The target was a CENP-V/GFA domain-containing protein from Phanerochaete.

Target sequence: MSSTADSELTAAIPLWPEGAELKHYTGGCHCRQFRYRLTHPVFEEGQFEVVVCNCSFCTAHGKMNIYALENKFELLSNNVEELKLYQFHARVVEHYFCPTCGVQFLTKALGYVVVNARTVDGVDLMKLKIKHVDLRNT

Starting nanobody, numbered sequentially along the chain: EVQLVESGGGLVQAGGSLRLSCVASGIKDILKLMAWYRQPPGNERDWVATIVREDQVLADSVKGRFTVSRDNAKNTLYLQMNSLEPEDTATYYCWDKEDKIWGQGTLVTVSS

Here is the predicted structure of the unmutated complex.
Amino acid sequence: MSSTADSELTAAIPLWPEGAELKHYTGGCHCRQFRYRLTHPVFEEGQFEVVVCNCSFCTAHGKMNIYALENKFELLSNNVEELKLYQFHARVVEHYFCPTCGVQFLTKALGYVVVNARTVDGVDLMKLKIKHVDLRNT
Amino acid sequence: EVQLVESGGGLVQAGGSLRLSCVASGIKDILKLMAWYRQPPGNERDWVATIVREDQVLADSVKGRFTVSRDNAKNTLYLQMNSLEPEDTATYYCWDKEDKIWGQGTLVTVSS
Repeated sequence: MSSTADSELTAAIPLWPEGAELKHYTGGCHCRQFRYRLTHPVFEEGQFEVVVCNCSFCTAHGKMNIYALENKFELLSNNVEELKLYQFHARVVEHYFCPTCGVQFLTKALGYVVVNARTVDGVDLMKLKIKHVDLRNT
Repeated sequence: EVQLVESGGGLVQAGGSLRLSCVASGIKDILKLMAWYRQPPGNERDWVATIVREDQVLADSVKGRFTVSRDNAKNTLYLQMNSLEPEDTATYYCWDKEDKIWGQGTLVTVSS
């Protein structure tokens, strides 16, 4: 029940290494209606693995996932309530989209945010270190 | 052998406070993620709070009322619960990510 589903979600989230060098990133949706700030270990030159899952949702949206506690993420100027919410399996997992341009940049679950690294300002996708996770049969 | 034991639950009137303890025995990494969950009577177990090193995040329903702390010397995690409401009535569990274990729970009953 909830003890297996919720705890399994948290158990799957990568822990930040102790002493990891942190950087303050900015990003947002394509139309720039929503902008965010994110504190995360340096990752844009391959220093930290970015997770690519092959489940149908992540595949459809081209998600490149980086994970942080929610207090490391801040929407600037607007509220989460102004984003379009999508949920399909677990109610605790909240996928958010810009209602204007459709970009999926934020997922929230159990005190964590999952940010689509494609939406981080200045990221060169060809320099990212990718960890592939096989979740097709979920 | 790694084991989690919760304590400090009891009966309290609405508006009151309780402090729960979770004593962890066994070797733990200093980077461990631990969490508090609660299971209201007849309901599913809900996430309450997570602590990772010096950071904590809490569920919206308890923000401003609950805080998490840790005493590393006693290998103990605490949940300070203030301004308790009848809706906080539940069995409270601590959970450890590394070993994926639960404690046995401690019951908190909040009466109006």

All structures and binding effects described here are computed estimates, yet to be confirmed by experiment.

The first round applied R53G and W95S to the starting nanobody, the initial template. Arg53 in CDR2 had hydrogen-bonded to the target's Trp16 backbone and touched Glu18, while Trp95 in CDR3 covered the target's helical Ser7, Thr10 and Ala11. Given these edits, predicted binding dropped sharply. The variant could not be placed reliably, perhaps because two large contact residues had been cut away at once.

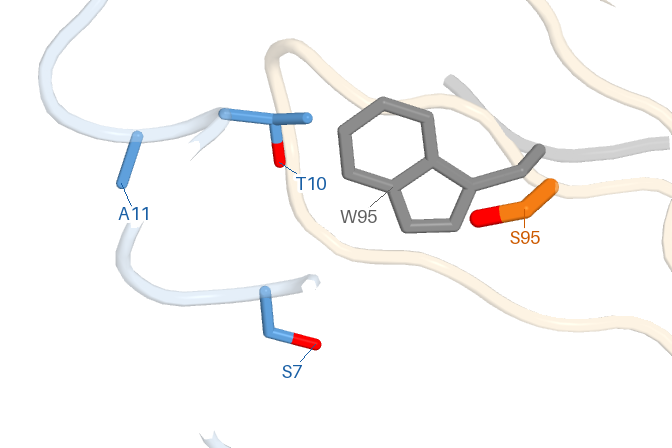
W95S beside target Ser7, Thr10 and Ala11, with the old side chain gray, the new one orange and target residues blue. Here and below, any dashes link polar atoms that lie close in one sampled model; the description keeps to bonds found in a majority of the models.

Round two combined L33M and V57M. Leu33 in CDR1 had touched the target's Thr10, Leu15 and Tyr112, and Val57 in CDR2 its Leu69, Glu70 and Gly111. The variant's computed affinity was lower than the template's. Met57 additionally reached target Asn71, but Met33 lost target Leu15, and the salt bridge from binder Lys63 to target Glu70 disappeared. The longer, flexible side chains may have disturbed the surrounding fit.

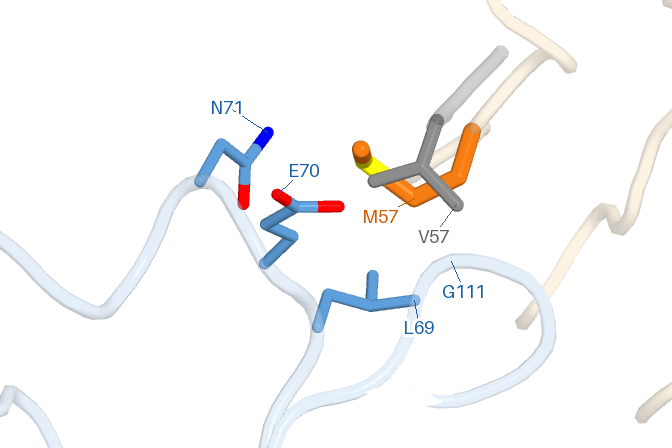
V57M with target Leu69, Glu70, Asn71 and Gly111.

Round three made R53Y and Q56T in CDR2, where Arg53 met the target's Trp16 and Glu18, and Gln56 only grazed its Asn71. Judged against the template, the pair conferred improved predicted binding, and both edits were carried forward. Tyr53 hydrogen-bonded to the backbone of both target Trp16 and Glu18, whereas Thr56 made no lasting contact. A firmer hold on this target loop was the likelier explanation, although neither edit was tested alone.

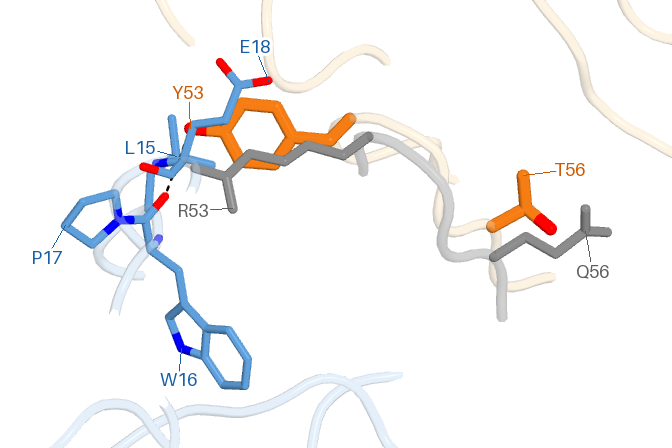
R53Y and Q56T with the target segment from Leu15 to Glu18.

Round four introduced D55Y, K97R and K100L. Asp55 in CDR2 had touched target Leu69 and formed a salt bridge with Lys72. In CDR3, Lys97 had hydrogen-bonded to the backbone of target Ala11 and Ile13, and Lys100 had brushed Ala11. The result was a much worse binder by prediction, with no dependable binding geometry. Tyrosine could not preserve the charge pair, which may have contributed alongside the CDR3 changes.

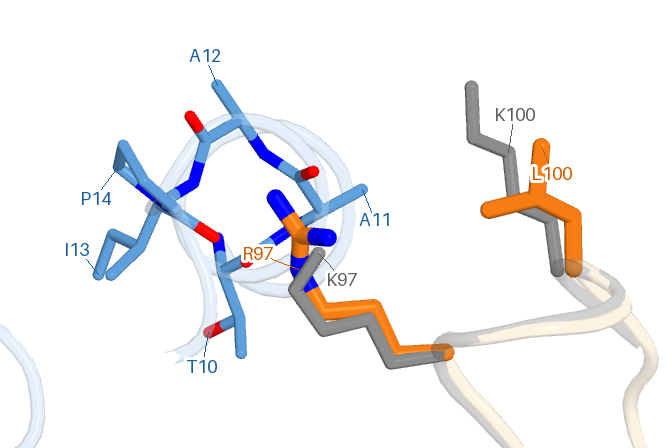
K97R and K100L, superposed on the template's pose, with target Thr10 through Pro14.

Round five paired Y53F, at the residue bonded to the target's Trp16 and Glu18, with V57F, at the valine resting against its Leu69, Glu70 and Gly111. Compared with the template, these edits produced far looser modelled binding. No trustworthy complex emerged. Phenylalanine lacked the hydroxyl that may have anchored position 53, and it may also have been too bulky for position 57.

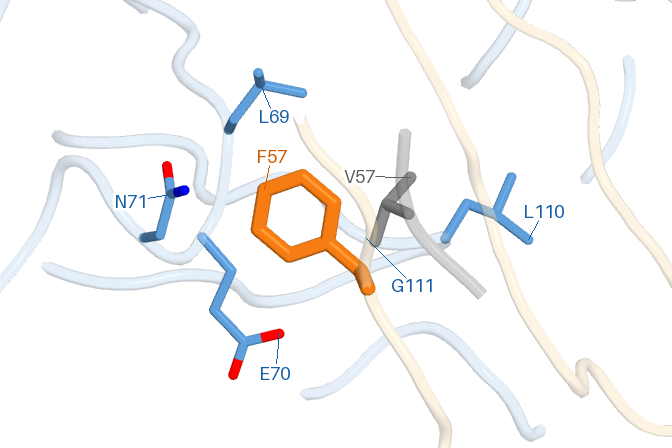
V57F with target Leu69, Glu70, Asn71, Leu110 and Gly111.

Round six tested V57I and K97I, altering the same valine and the lysine bonded to the target's Ala11 and Ile13 backbone. Predicted binding fell steeply. Ile57 kept the valine's contacts and added target Asn71, but Ile97 merely touched target Thr10. Isoleucine has no side-chain donor for backbone carbonyls, so the lost hydrogen bonds were a plausible cause. A new salt bridge between binder Lys32 and target Glu18 evidently did not compensate.

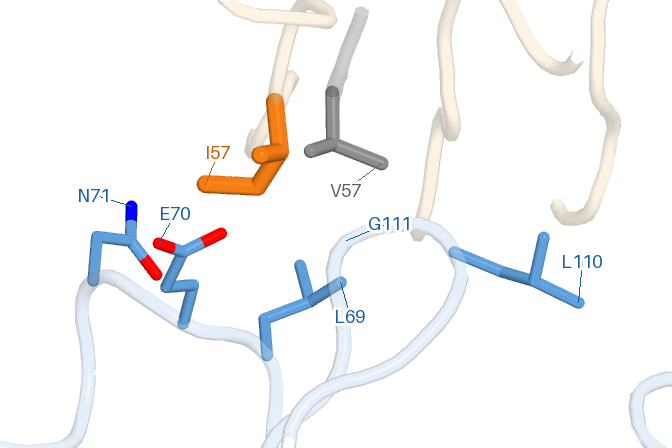
V57I with target Leu69, Glu70, Asn71, Leu110 and Gly111.

In round seven, V52T changed a CDR2 residue in faint contact with target Leu15 and Tyr112, while Y53K replaced the tyrosine bonded to target Trp16 and Glu18. This variant's affinity was estimated to be far below the template's, and its position on the target was uncertain. Lysine's charge might have seemed suited to target Glu18, but a flexible chain may have substituted poorly for a rigid ring. Threonine also added polarity near hydrophobic residues.

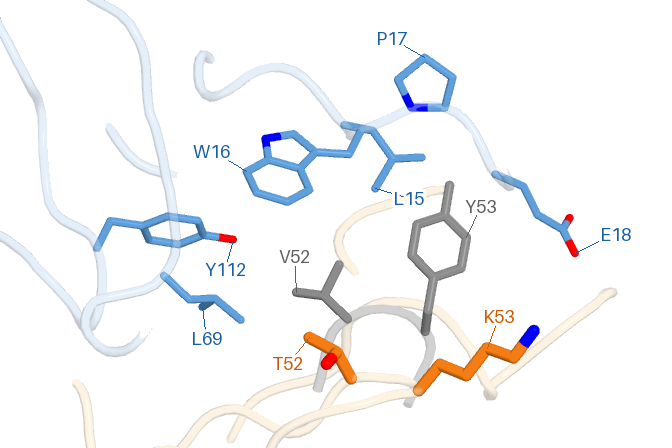
Y53K and V52T with target Leu15 through Glu18, Leu69 and Tyr112.

Round eight brought together K32P, Y53E and W95E. Lys32 in CDR1 had leaned on target Leu15, Tyr53 had held the target's Trp16 and Glu18, and Trp95 had covered its Ser7, Thr10 and Ala11. The edits conferred greatly diminished predicted binding and left no credible docked arrangement. Two aromatic contacts had become acids, one possibly repelled by target Glu18, and proline could have distorted CDR1.

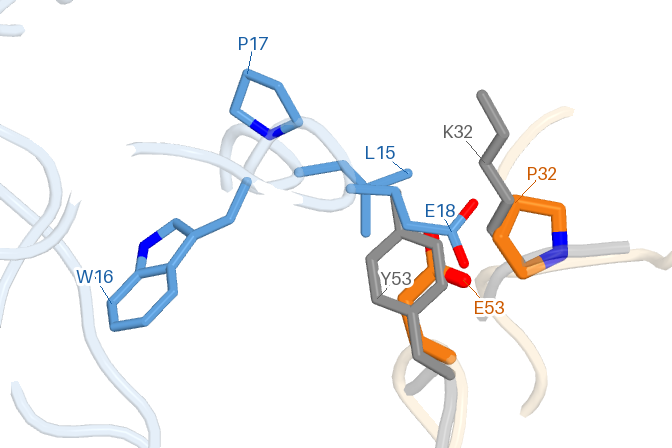
Y53E and K32P, overlaid on the template's pose, with target Leu15 through Glu18.

Round nine made L58Y, at a CDR2 position without persistent target contact, and K100R, where lysine just reached target Ala11. The outcome was a better predicted binder, which became the template. Arg100 lay against target Ala11 and hydrogen-bonded to its backbone, while Tyr58 lightly touched target Glu70. Arginine's broad guanidinium group, with its several donors, may have suited that backbone, though the two contributions were not separated.

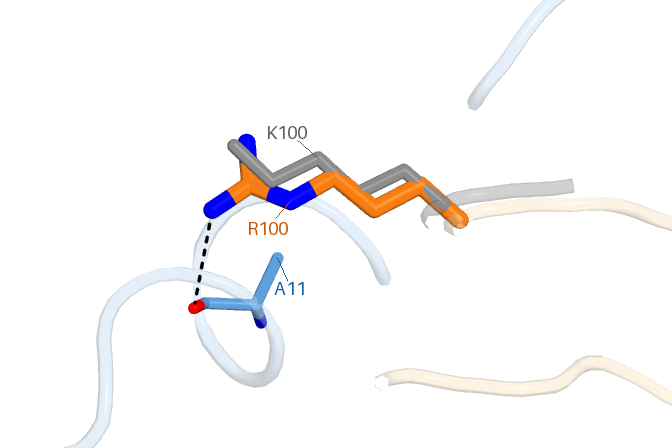
K100R beside target Ala11.

Round ten altered CDR2 with V52Y, Y53R and D55W. Val52 and Asp55 had both touched target Leu69, Asp55 had paired with target Lys72, and Tyr53 had bonded to target Trp16 and Glu18. Relative to the template, computed binding was much looser. Both new rings reached target Trp16, and Tyr52 bonded to its backbone, but the Lys72 salt bridge and the Glu18 hydrogen bond were gone. Binder Tyr37 also lost target Asp6 and Ser7, suggesting that the added bulk had shifted the nanobody.

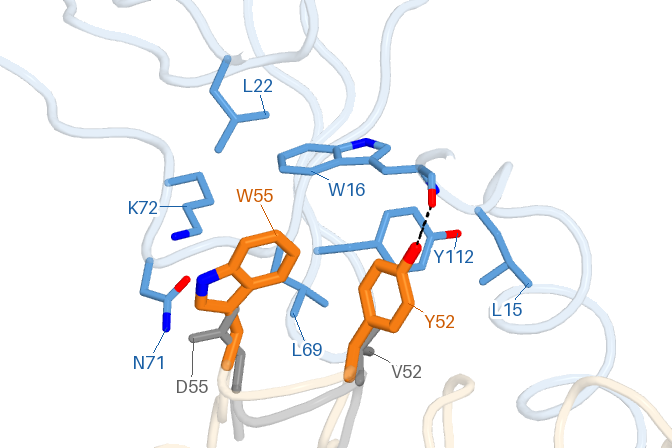
D55W and V52Y with target residues including Leu15, Trp16, Leu69 and Lys72.

Round eleven combined T50E, Y53F and D55N in CDR2. Thr50 had no regular target contact, whereas Tyr53 bonded to the target's Trp16 and Glu18, and Asp55 paired with its Lys72. Binding was predicted to drop substantially, and the complex could not be modelled with confidence. Phenylalanine and asparagine preserved shape while removing a hydroxyl and a charge, hinting that these polar groups mattered, although the new acid at position 50 could also have been responsible.

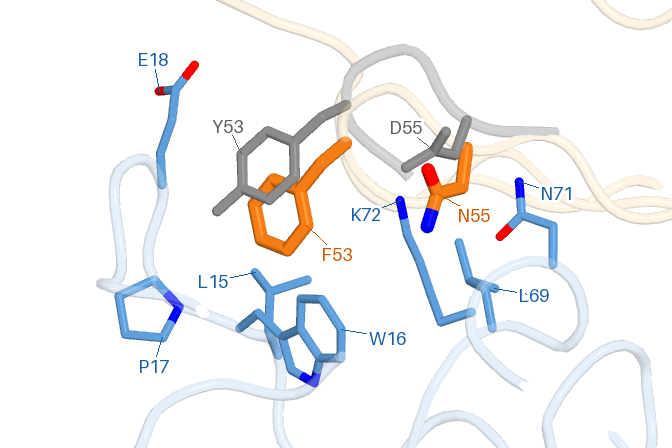
Y53F and D55N, laid onto the template's pose, with target residues including Trp16, Glu18 and Lys72.

Round twelve applied Y53N and V57P to the residues facing, respectively, the target's Trp16 and Glu18 and its Leu69, Glu70 and Gly111. The variant's expected affinity was lower than the template's. Asn53 made no sustained contact, probably being too short despite its hydrogen-bonding ability. Pro57 lost target Glu70, and binder Leu33 moved from target Thr10 and Leu15 to Tyr112, suggesting a wider rearrangement.

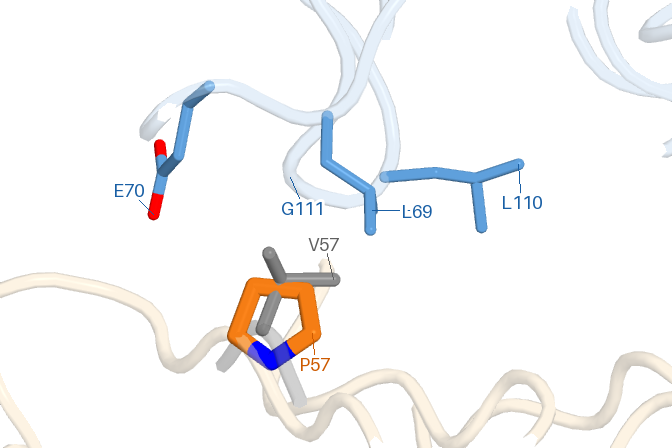
V57P with target Leu69, Glu70, Leu110 and Gly111.

Round thirteen tested K32R, at the lysine touching target Leu15, with V57A, at the valine touching target Leu69, Glu70 and Gly111. Against the template, the pair conferred diminished modelled binding. Arg32 maintained the lysine's contact, but Ala57 retained only target Gly111. Alanine therefore seemed too small to fill the space that valine had occupied.

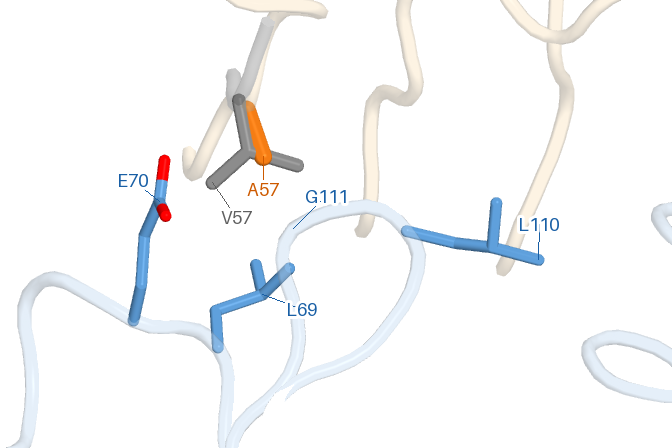
V57A with target Leu69, Glu70, Leu110 and Gly111.

Round fourteen joined Y53R with V57S, again replacing the tyrosine on the target's Trp16 and Glu18 and the valine on its Leu69, Glu70 and Gly111. This gave a far worse binder in the predictions. Arg53 lacked the backbone bond to target Glu18. Ser57 hydrogen-bonded to target Glu70 and the Gly111 backbone but lost Leu69. Such bonds must compete with water, and they may have been a poor exchange for hydrophobic contact.

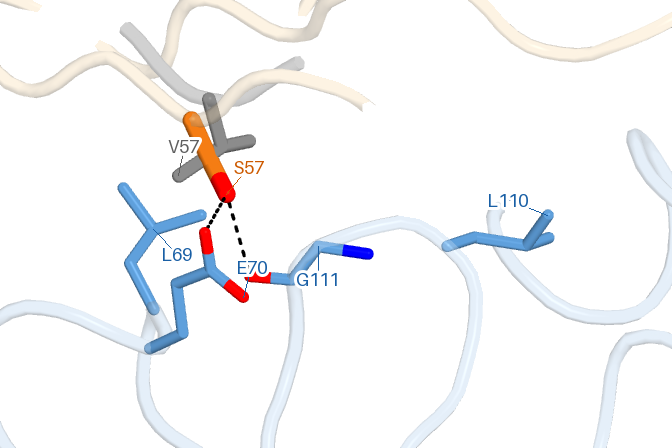
V57S with target Leu69, Glu70, Leu110 and Gly111.

Round fifteen changed CDR1 with K28T, I30K and L33N. Of the old residues, only Leu33 consistently touched the target, at Thr10 and Leu15. Compared with the template, the edits produced tighter predicted binding, and all three were retained. Thr28 and Lys30 made no stable target contact, and Asn33 kept only Leu15. Elsewhere, binder Tyr53 gained target Leu15, binder Asp55 exchanged its contact with target Leu69 for a hydrogen bond to Asn71, and binder Lys97 gained target Thr10, while binder Trp95 lost target Thr10 and Ala11. The edited residues' own contacts did not explain the gain, which may have reflected a small repositioning of the loops.

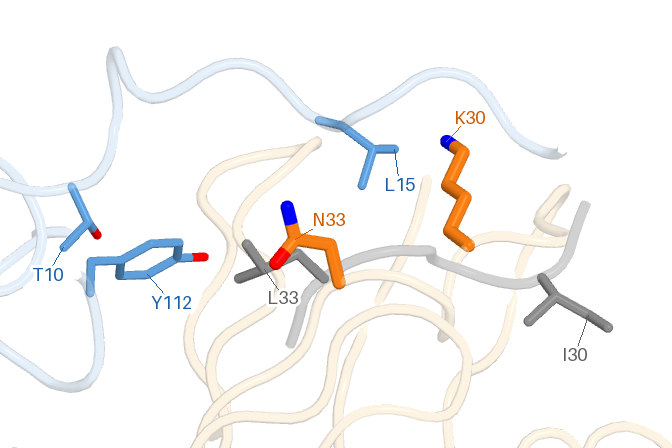
L33N and I30K with target Thr10, Leu15 and Tyr112.

The best design overall thus carried K28T, I30K, L33N, R53Y, Q56T, L58Y and K100R. It was predicted to bind far better than the starting nanobody, through a confidently modelled interface.

Final sequence: EVQLVESGGGLVQAGGSLRLSCVASGITDKLKNMAWYRQPPGNERDWVATIVYEDTVYADSVKGRFTVSRDNAKNTLYLQMNSLEPEDTATYYCWDKEDRIWGQGTLVTVSS

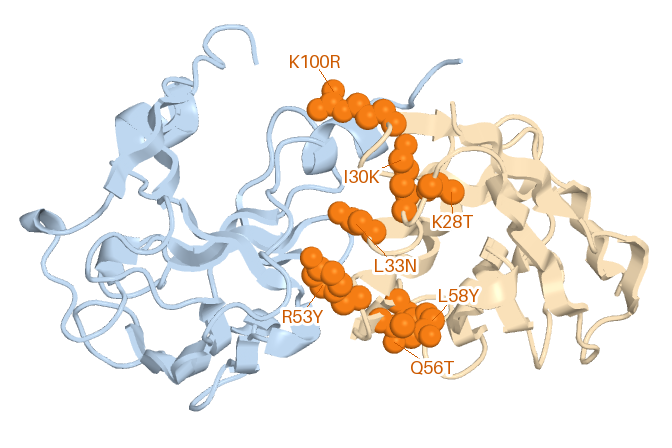
The whole final complex, with the target pale blue, the binder pale orange and side chains differing from the start as orange spheres.

Taken together, the predictions favored a binder that combined hydrogen bonds to the target's backbone with closely fitted hydrophobic contacts. In CDR2, they favored tyrosine at position 53 for the target loop from Leu15 to Glu18, an acid at 55 opposite target Lys72, and compact valines at 52 and 57 against target Leu69. In CDR3, they favored long, basic hydrogen-bond donors, Lys97 and Arg100, near the target stretch from Thr10 to Ile13, with Trp95 against target Ser7. CDR1 accommodated the small, polar Asn33 beside target Leu15. The unedited framework completed the interface, with Tyr37 and Trp102 on target Ser7, Trp47 on target Leu110 and Gly111, and Lys63 paired with target Glu70.

The predictions disfavored variants that replaced Tyr53, neutralized Asp55, removed Trp95, altered Lys97, or made position 57 larger, smaller or more polar. Because every round changed several residues, these preferences remained inferences from combinations of edits.